Scientist: What surface does the binder cover on this target, a MarR family transcriptional regulator from Mycobacteriales?

Colleague: A mostly helical, hydrophobic patch of leucines, a phenylalanine and a loop proline, bordered by glutamates and arginines. Every structure and binding effect here is a model's prediction, presumably a sensible guess, but never a measurement.

Scientist: The target sequence is: MSDAARQLGDTLRAPLPAAFERLTDSELTELDRLLHDALRRHAANLDAAIDTSLDYVPRLMRPAVKKALGL

The starting design, an 89-residue minibinder, is: SSAERAERLIKAKTIFIILEILVKKGKGTVKAFKRAFKILKKVVPELKPDEILALADQLKKLAKQTKAKNLSKEVNSAAKDLEEIAKAS

The predicted pose of the binder on its target:
């Protein structure tokens, strides 16, 4: 895992998925820079943005969870 | 397998989180959003078509929540691009 991928994961407070390894160090650094520019005036809102993303996960997984549980 | 679906879901979540932050927080966000989306489209083919469509639906909802008209239009355009990618896959 490159330093660029580690920095982006730190910004998002989550490990990056393996698929992001397809991105170059330059692209990962650009994403991180764009995020830092957006977040610098609203650092307290980073936790809120992460919290709202958790609702996204249950919705996409519901059919798979139901199927795995036999429902 | 359900482990593979969970992994793809995390990928879709990560894409959406990055785009959502840029839409809700940044100044000059149309340019930043366009650049980020261009990069993130490289990760999108790892998703199944139904997962890509779900991501597109989430972007449409984000666009509805976006008061800046130029940015909302750009978010909708990205959702349409995702729909075309899902259709081709």
């Amino acid at each position: 895992m490159s330093d660029a991928a580690r920095q982006l994961g730190d910004t998002l407070r989550a490990p990056l998925p393996a698929a992001f390894e397809r991105l170059t160090d330059s692209e990962l650094t650009e994403l991180d820079r764009l995020l830092h520019d957006a977040l610098r005036r609203h650092a307290a809102n980073l936790d809120a943005a992460i919290d709202t993303s958790l609702d996204y996960v249950p919705r996409l997984m519901r059919p798979a969870v139901k199927k795995a549980l036999g429902l | 397998s359900s482990a593979e679906r969970a992994e793809r879901l995390i990928k879709a979540k990560t894409i959406f989180i990055i785009l959502e932050i840029l839409v809700k927080k940044g100044k000059g966000t149309v340019k930043a959003f366009k650049r980020a989306f261009k990069i993130l489209k490289k990760v999108v083919p790892e998703l199944k078509p139904d997962e890509i469509l779900a991501l597109a639906d989430q972007l449409k909802k984000l666009a509805k929540q976006t008061k800046a008209k130029n940015l909302s239009k750009e978010v909708n355009s990205a959702a349409k691009d995702l729909e075309e990618i899902a259709k081709a896959s």

How do they meet?

Colleague: In the binder's first helix, Thr14, Ile15, Ile18, Ile21 and Leu22 cover a strip running from target Pro17 and Phe20 to Leu35 and Leu39. In its second, Ile39, Leu40 and Val43 settle around target Phe20, Leu23 and Leu31. Binder Arg35, Lys42 and Glu46 form salt bridges with target Glu30, Glu27 and Arg22, respectively. Each step mutates the best design so far, the incumbent, and is compared with it.

Scientist: What happens with T14M and A36M together?

Colleague: Predicted affinity decreases sharply. Binder Thr14 rests against target Pro17 and Phe20, while binder Ala36 only grazes target Leu31 and Leu34. The variant cannot be placed reliably. Methionine may be too long for either space, but neither mutation can be blamed alone.

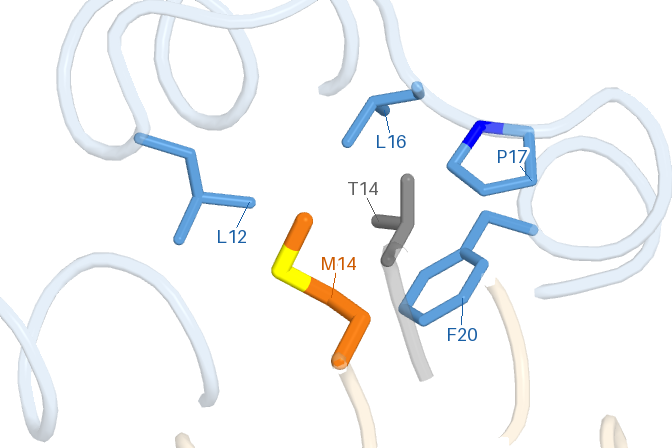
T14M is shown with the old side chain gray, the new one orange, and target Leu12, Leu16, Pro17 and Phe20 blue. Throughout, dashed lines are the polar contacts of just the one model drawn; the description keeps to bonds found in a majority of the models.

Scientist: And K11T, in the first helix?

Colleague: It brings a large decrease in predicted affinity. Binder Lys11 lies against target Pro17 and Ala19, and with threonine no dependable arrangement emerges. The contacts don't reveal why.

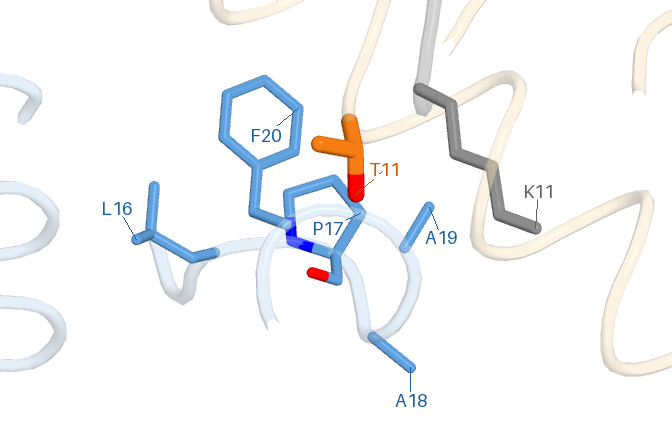
K11T is overlaid on the earlier pose, beside target Pro17, Ala19 and Phe20.

Scientist: What about K11L with K42I?

Colleague: Again predicted affinity decreases steeply, and the binding geometry becomes uncertain. Binder Lys42, in the second helix, touches target Leu23 and pairs with target Glu27. Isoleucine cannot make that salt bridge, which may matter, but the binder also loses Lys11, so the causes are entangled.

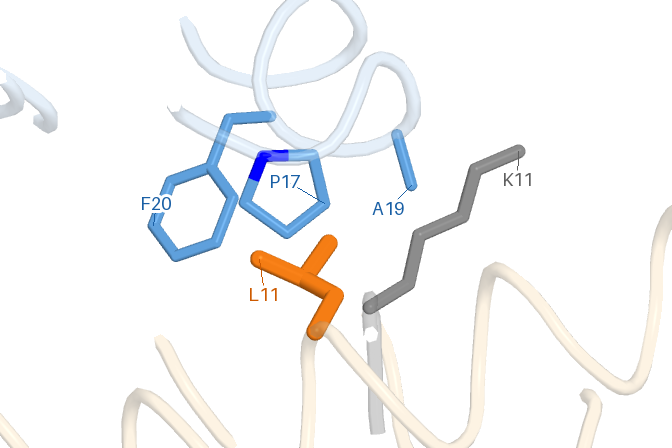
K11L appears with target Pro17, Ala19 and Phe20.

Scientist: How does K25A fare?

Colleague: Predicted affinity decreases greatly, so the starting design is still the incumbent. Binder Lys25, late in the first helix, leans on target Ala38. Alanine may be too short to cover that spot, though the variant has no trustworthy placement to confirm it.

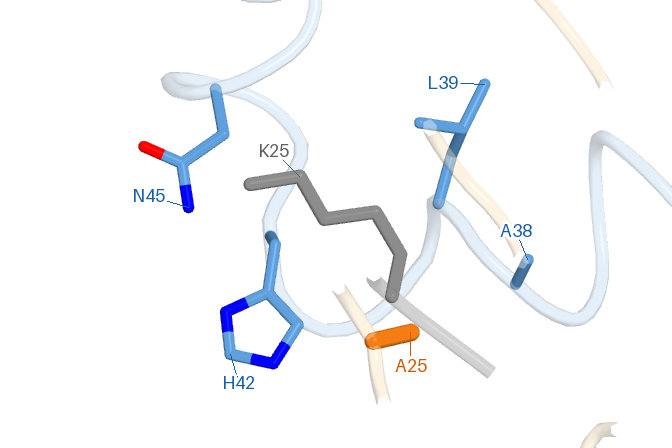
K25A is laid onto the earlier pose, near target Ala38, Leu39 and His42.

Scientist: Suppose T14L and I18Y come together.

Colleague: The pair decreases predicted affinity by a wide margin. Both sites are central to the first helix: binder Thr14 meets target Pro17 and Phe20, and binder Ile18 nestles among target Leu12, Phe20 and Leu35. The variant finds no convincing fit. Crowding is plausible, since both side chains grow, but their effects aren't separated.

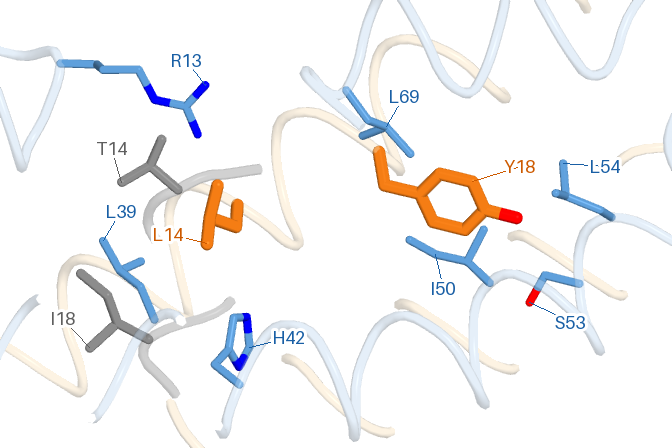
T14L and I18Y are drawn with target residues including Arg13, Leu39, His42 and Ile50.

Scientist: What does K27G do?

Colleague: Predicted affinity increases, and this variant becomes the incumbent. Binder Lys27, in the loop between the first two helices, holds a positive charge close to target Arg41. Glycine removes the charge, a backbone hydrogen bond to that arginine appears, and the binder shifts on the target. Relief of repulsion is a likely reason for the gain.

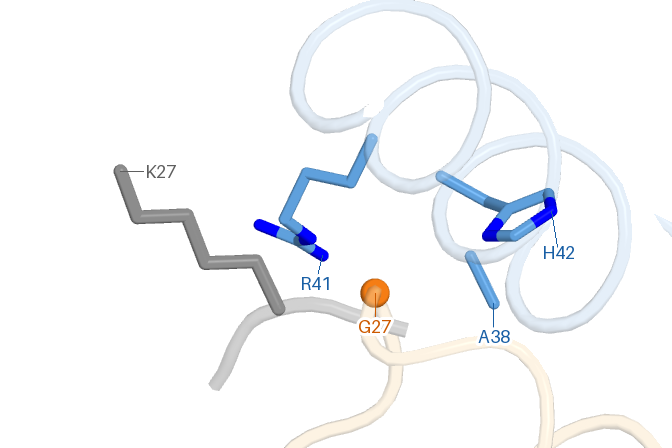
K27G is shown with the old binder laid onto the new pose, near target Ala38, Arg41 and His42.

Scientist: With that glycine carried forward, what about I39H?

Colleague: There is a steep decrease in predicted affinity. Binder Ile39, in the second helix, fits among target Leu23, Glu27, Glu30 and Leu31, whereas the histidine variant has no clear docking position. A flat, polar ring probably substitutes poorly for an aliphatic side chain against those leucines.

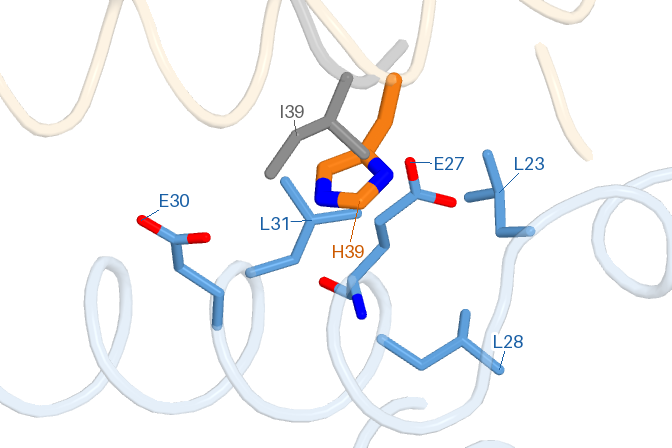
I39H is overlaid on the earlier pose, among target Leu23, Glu27, Glu30 and Leu31.

Scientist: Back in the loop, how does G27M compare?

Colleague: Predicted affinity is about the same, so glycine stays. Binder Met27 lies against target Arg41 in place of the backbone hydrogen bond. That two such different uncharged residues do equally well suggests that losing the positive charge matters more than glycine's flexibility.

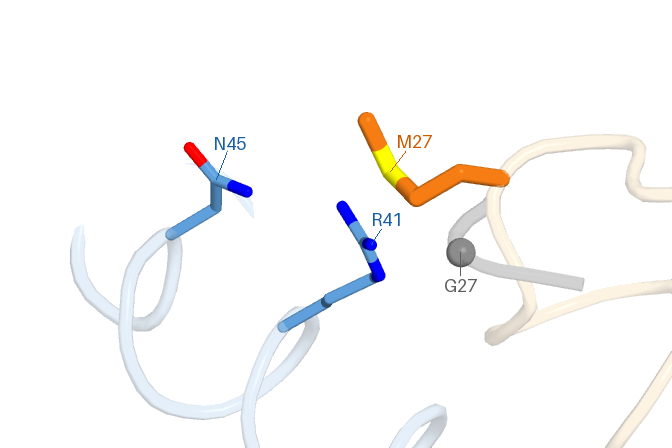
G27M is shown with the old binder laid onto the new pose, beside target Arg41 and Asn45.

Scientist: And I10L?

Colleague: It leaves predicted affinity essentially unchanged and isn't kept. Either isomer at this first-helix position touches target Pro17. A hydrogen bond also appears between binder Glu7 and the backbone of target Ala18, without evident benefit.

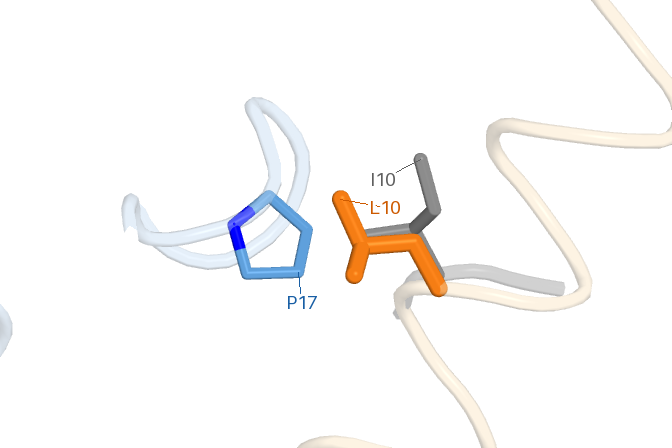
I10L appears next to target Pro17.

Scientist: What comes of I17R with E46L?

Colleague: This step increases predicted affinity, and both mutations enter the incumbent. In the shifted pose, binder position 17 only brushes target Leu12, as either isoleucine or arginine. In the second helix, binder Leu46 gives up glutamate's salt bridge to target Arg22, but still lies along that residue and also reaches target Ala19. Nonpolar contact may be worth more here than an exposed ion pair, though neither mutation is tested alone.

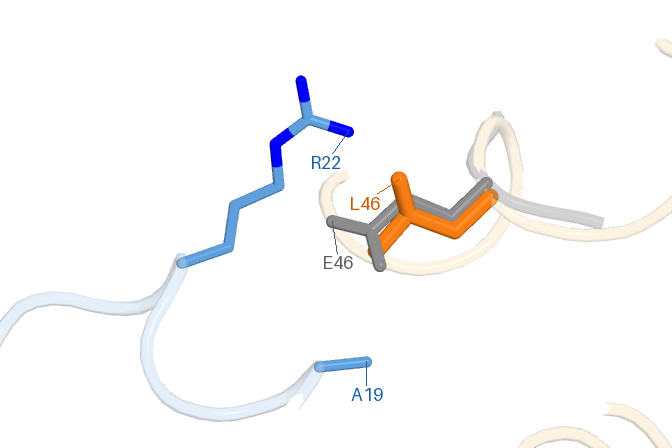
E46L is drawn with target Ala19 and Arg22.

Scientist: What is the effect of K11R?

Colleague: Predicted affinity holds steady, and the incumbent stands. Arginine keeps both the positive charge and the contact with target Ala19. Elsewhere, binder Lys25 gains a contact with target Ala38 and loses a backbone hydrogen bond to target His42.

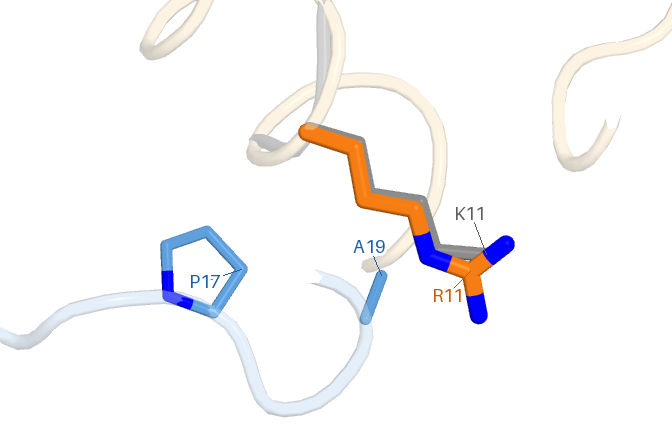
K11R is shown beside target Pro17 and Ala19.

Scientist: How about I39G together with L46I?

Colleague: Predicted affinity decreases drastically, and the complex is no longer well defined. Glycine removes the binder side chain that sits against target Leu23 and Leu31, and it tends to destabilize helices. That makes it the likelier culprit, but isoleucine might also fit worse than leucine against target Ala19 and Arg22.

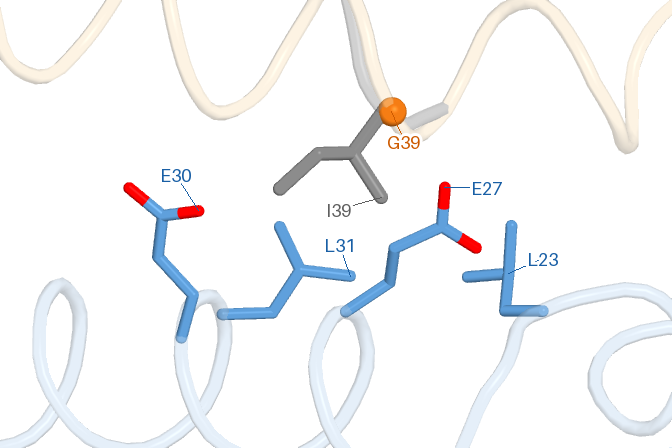
I39G appears among target Leu23, Glu27, Glu30 and Leu31.

Scientist: What does R17Y change?

Colleague: Very little in predicted affinity, so arginine remains. Binder Tyr17 makes fuller contact with target Leu12, which arginine only skims. This tolerance hints that binder Leu46 accounts for the earlier joint gain, without proving it.

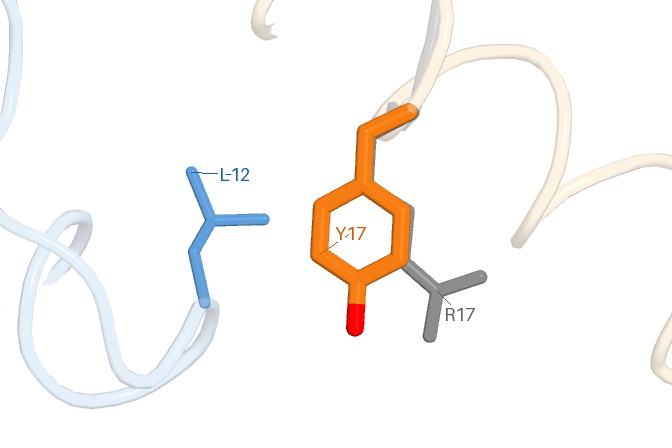
R17Y is drawn next to target Leu12.

Scientist: And L40Y, in the second helix?

Colleague: A large decrease in predicted affinity follows. Tyrosine still meets target Phe20 and Leu31, as leucine does, but binder Ile10, Lys11 and Thr14 lose their respective contacts with target Pro17, Ala19 and Phe20. The bulkier ring seems to prop the first helix away from the target.

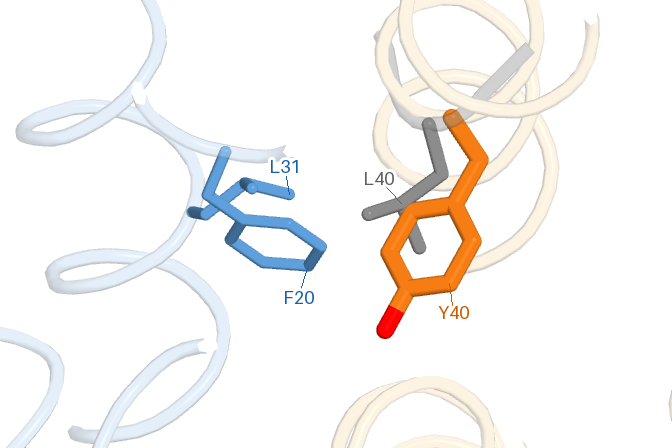
L40Y is shown with target Phe20 and Leu31.

Scientist: What happens when K25D reverses a charge?

Colleague: Predicted affinity hardly moves, and lysine is retained. In the incumbent, binder Lys25 touches target His42 and makes a backbone hydrogen bond to it; aspartate keeps only the touch. Positive charge therefore looks dispensable here. The alanine result comes from the starting design, so the two aren't directly comparable.

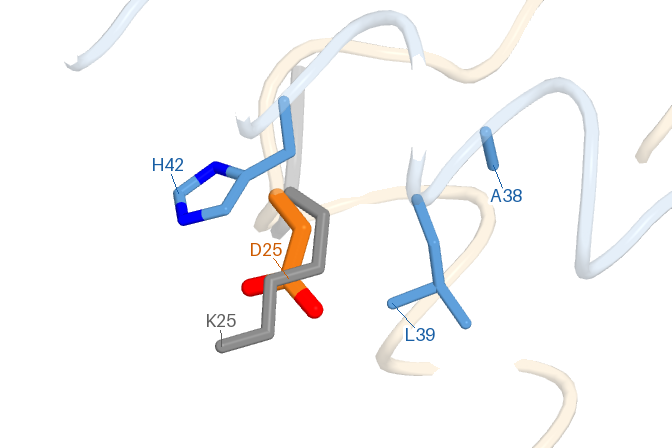
K25D appears near target Ala38, Leu39 and His42.

Scientist: How does K11T fare on the present incumbent?

Colleague: Predicted affinity increases, and the mutation is carried forward. Binder Lys11 now reaches only target Ala19, whereas threonine touches both that residue and target Pro17. Binder Val43 also picks up a contact with target Ala19. The same mutation sharply decreases predicted affinity in the starting design, so its value depends on context. Perhaps the intervening mutations and shifted pose let a short, branched side chain sit snugly here.

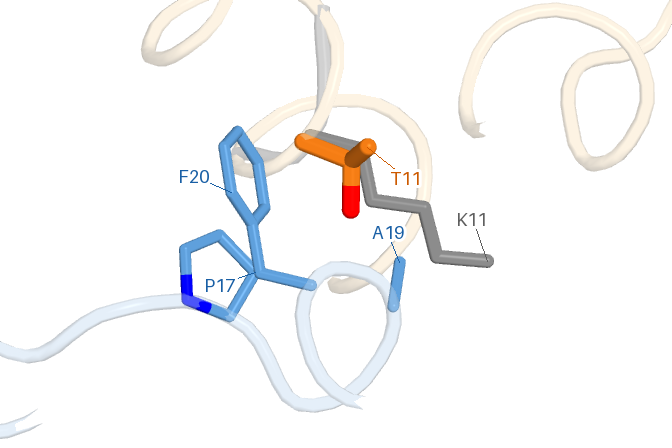
K11T is drawn with target Pro17, Ala19 and Phe20.

Scientist: Next door, what about I10W?

Colleague: Predicted affinity stays level, so isoleucine stays too. Tryptophan spreads over target Pro15 and Leu16 as well as Pro17, which isoleucine already touches. Covering more of this edge apparently brings no net gain.

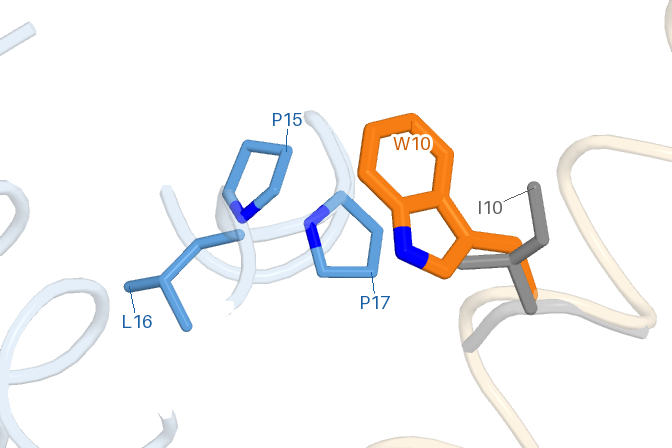
I10W is shown alongside target Pro15, Leu16 and Pro17.

Scientist: And R35K?

Colleague: There is no appreciable change in predicted affinity, and arginine is kept. Lysine preserves the second helix's salt bridge to target Glu30, but loses the contact with target Leu34 and sits near the like charge of target Arg33. Neither difference seems costly.

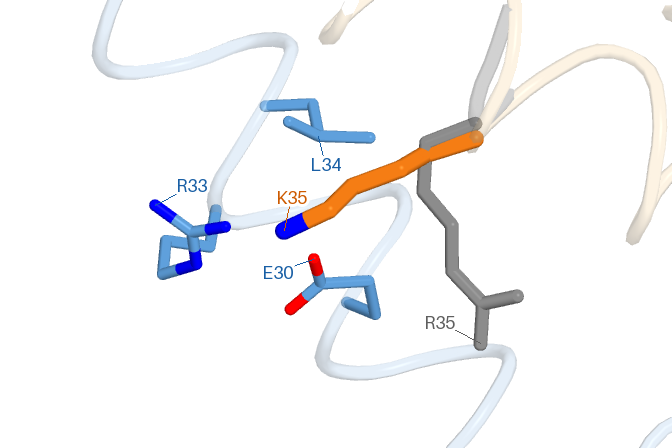
R35K appears with target Glu30, Arg33 and Leu34.

Scientist: What does I39L do?

Colleague: It leaves predicted affinity about where it is, and the incumbent holds. Leucine loses isoleucine's contact with target Leu23 but keeps those with target Glu27, Glu30 and Leu31. Set beside the histidine and glycine variants, this suggests that aliphatic bulk matters more than exact branching.

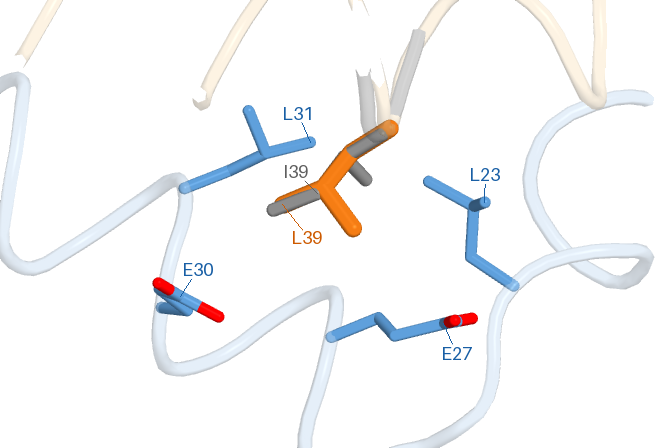
I39L is drawn among target Leu23, Glu27, Glu30 and Leu31.

Scientist: Which design is best overall?

Colleague: The one carrying K11T, I17R, K27G and E46L. Its predicted affinity is far higher than the starting design's, and its interface is modelled with confidence. Its sequence is: SSAERAERLITAKTIFRILEILVKKGGGTVKAFKRAFKILKKVVPLLKPDEILALADQLKKLAKQTKAKNLSKEVNSAAKDLEEIAKAS

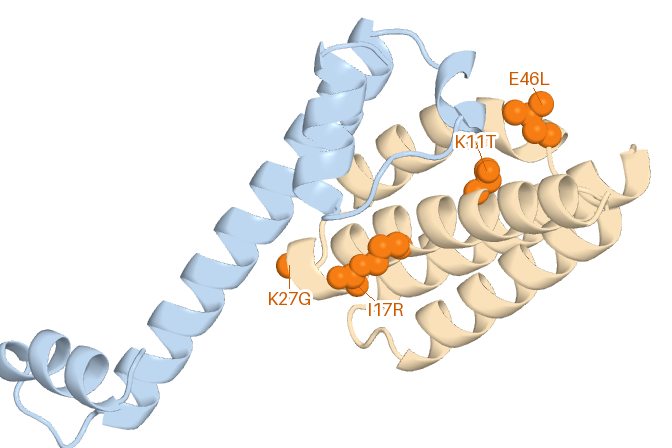
The final complex has the target in pale blue and the binder in pale orange, with side chains that differ from the start as orange spheres.

Scientist: So what does this target want from a binder?

Colleague: The predictions favor a closely fitted, mostly aliphatic center. Binder Ile15, Ile18, Leu40 and Val43 surround target Phe20, binder Ile21 and Leu22 cover target Leu35, and binder position 39 takes isoleucine or leucine against target Leu31. Compact threonines at binder positions 11 and 14 suit the surface around target Pro17, although Thr11 is favored only in the later background.

At the rim, they favor an uncharged residue at binder position 27, beside target Arg41. The best design keeps positive side chains at 35 and 42, facing target Glu30 and Glu27, and leucine at 46 probably helps over target Ala19 and Arg22. Binder positions 10 and 17 are more permissive.

They disfavor histidine at binder position 39, tyrosine at 40 and, at least in the starting design, alanine at 25. Larger residues at 14, 18 or 36, glycine at 39 and loss of the charge at 42 also look risky, though that evidence comes only from paired mutations.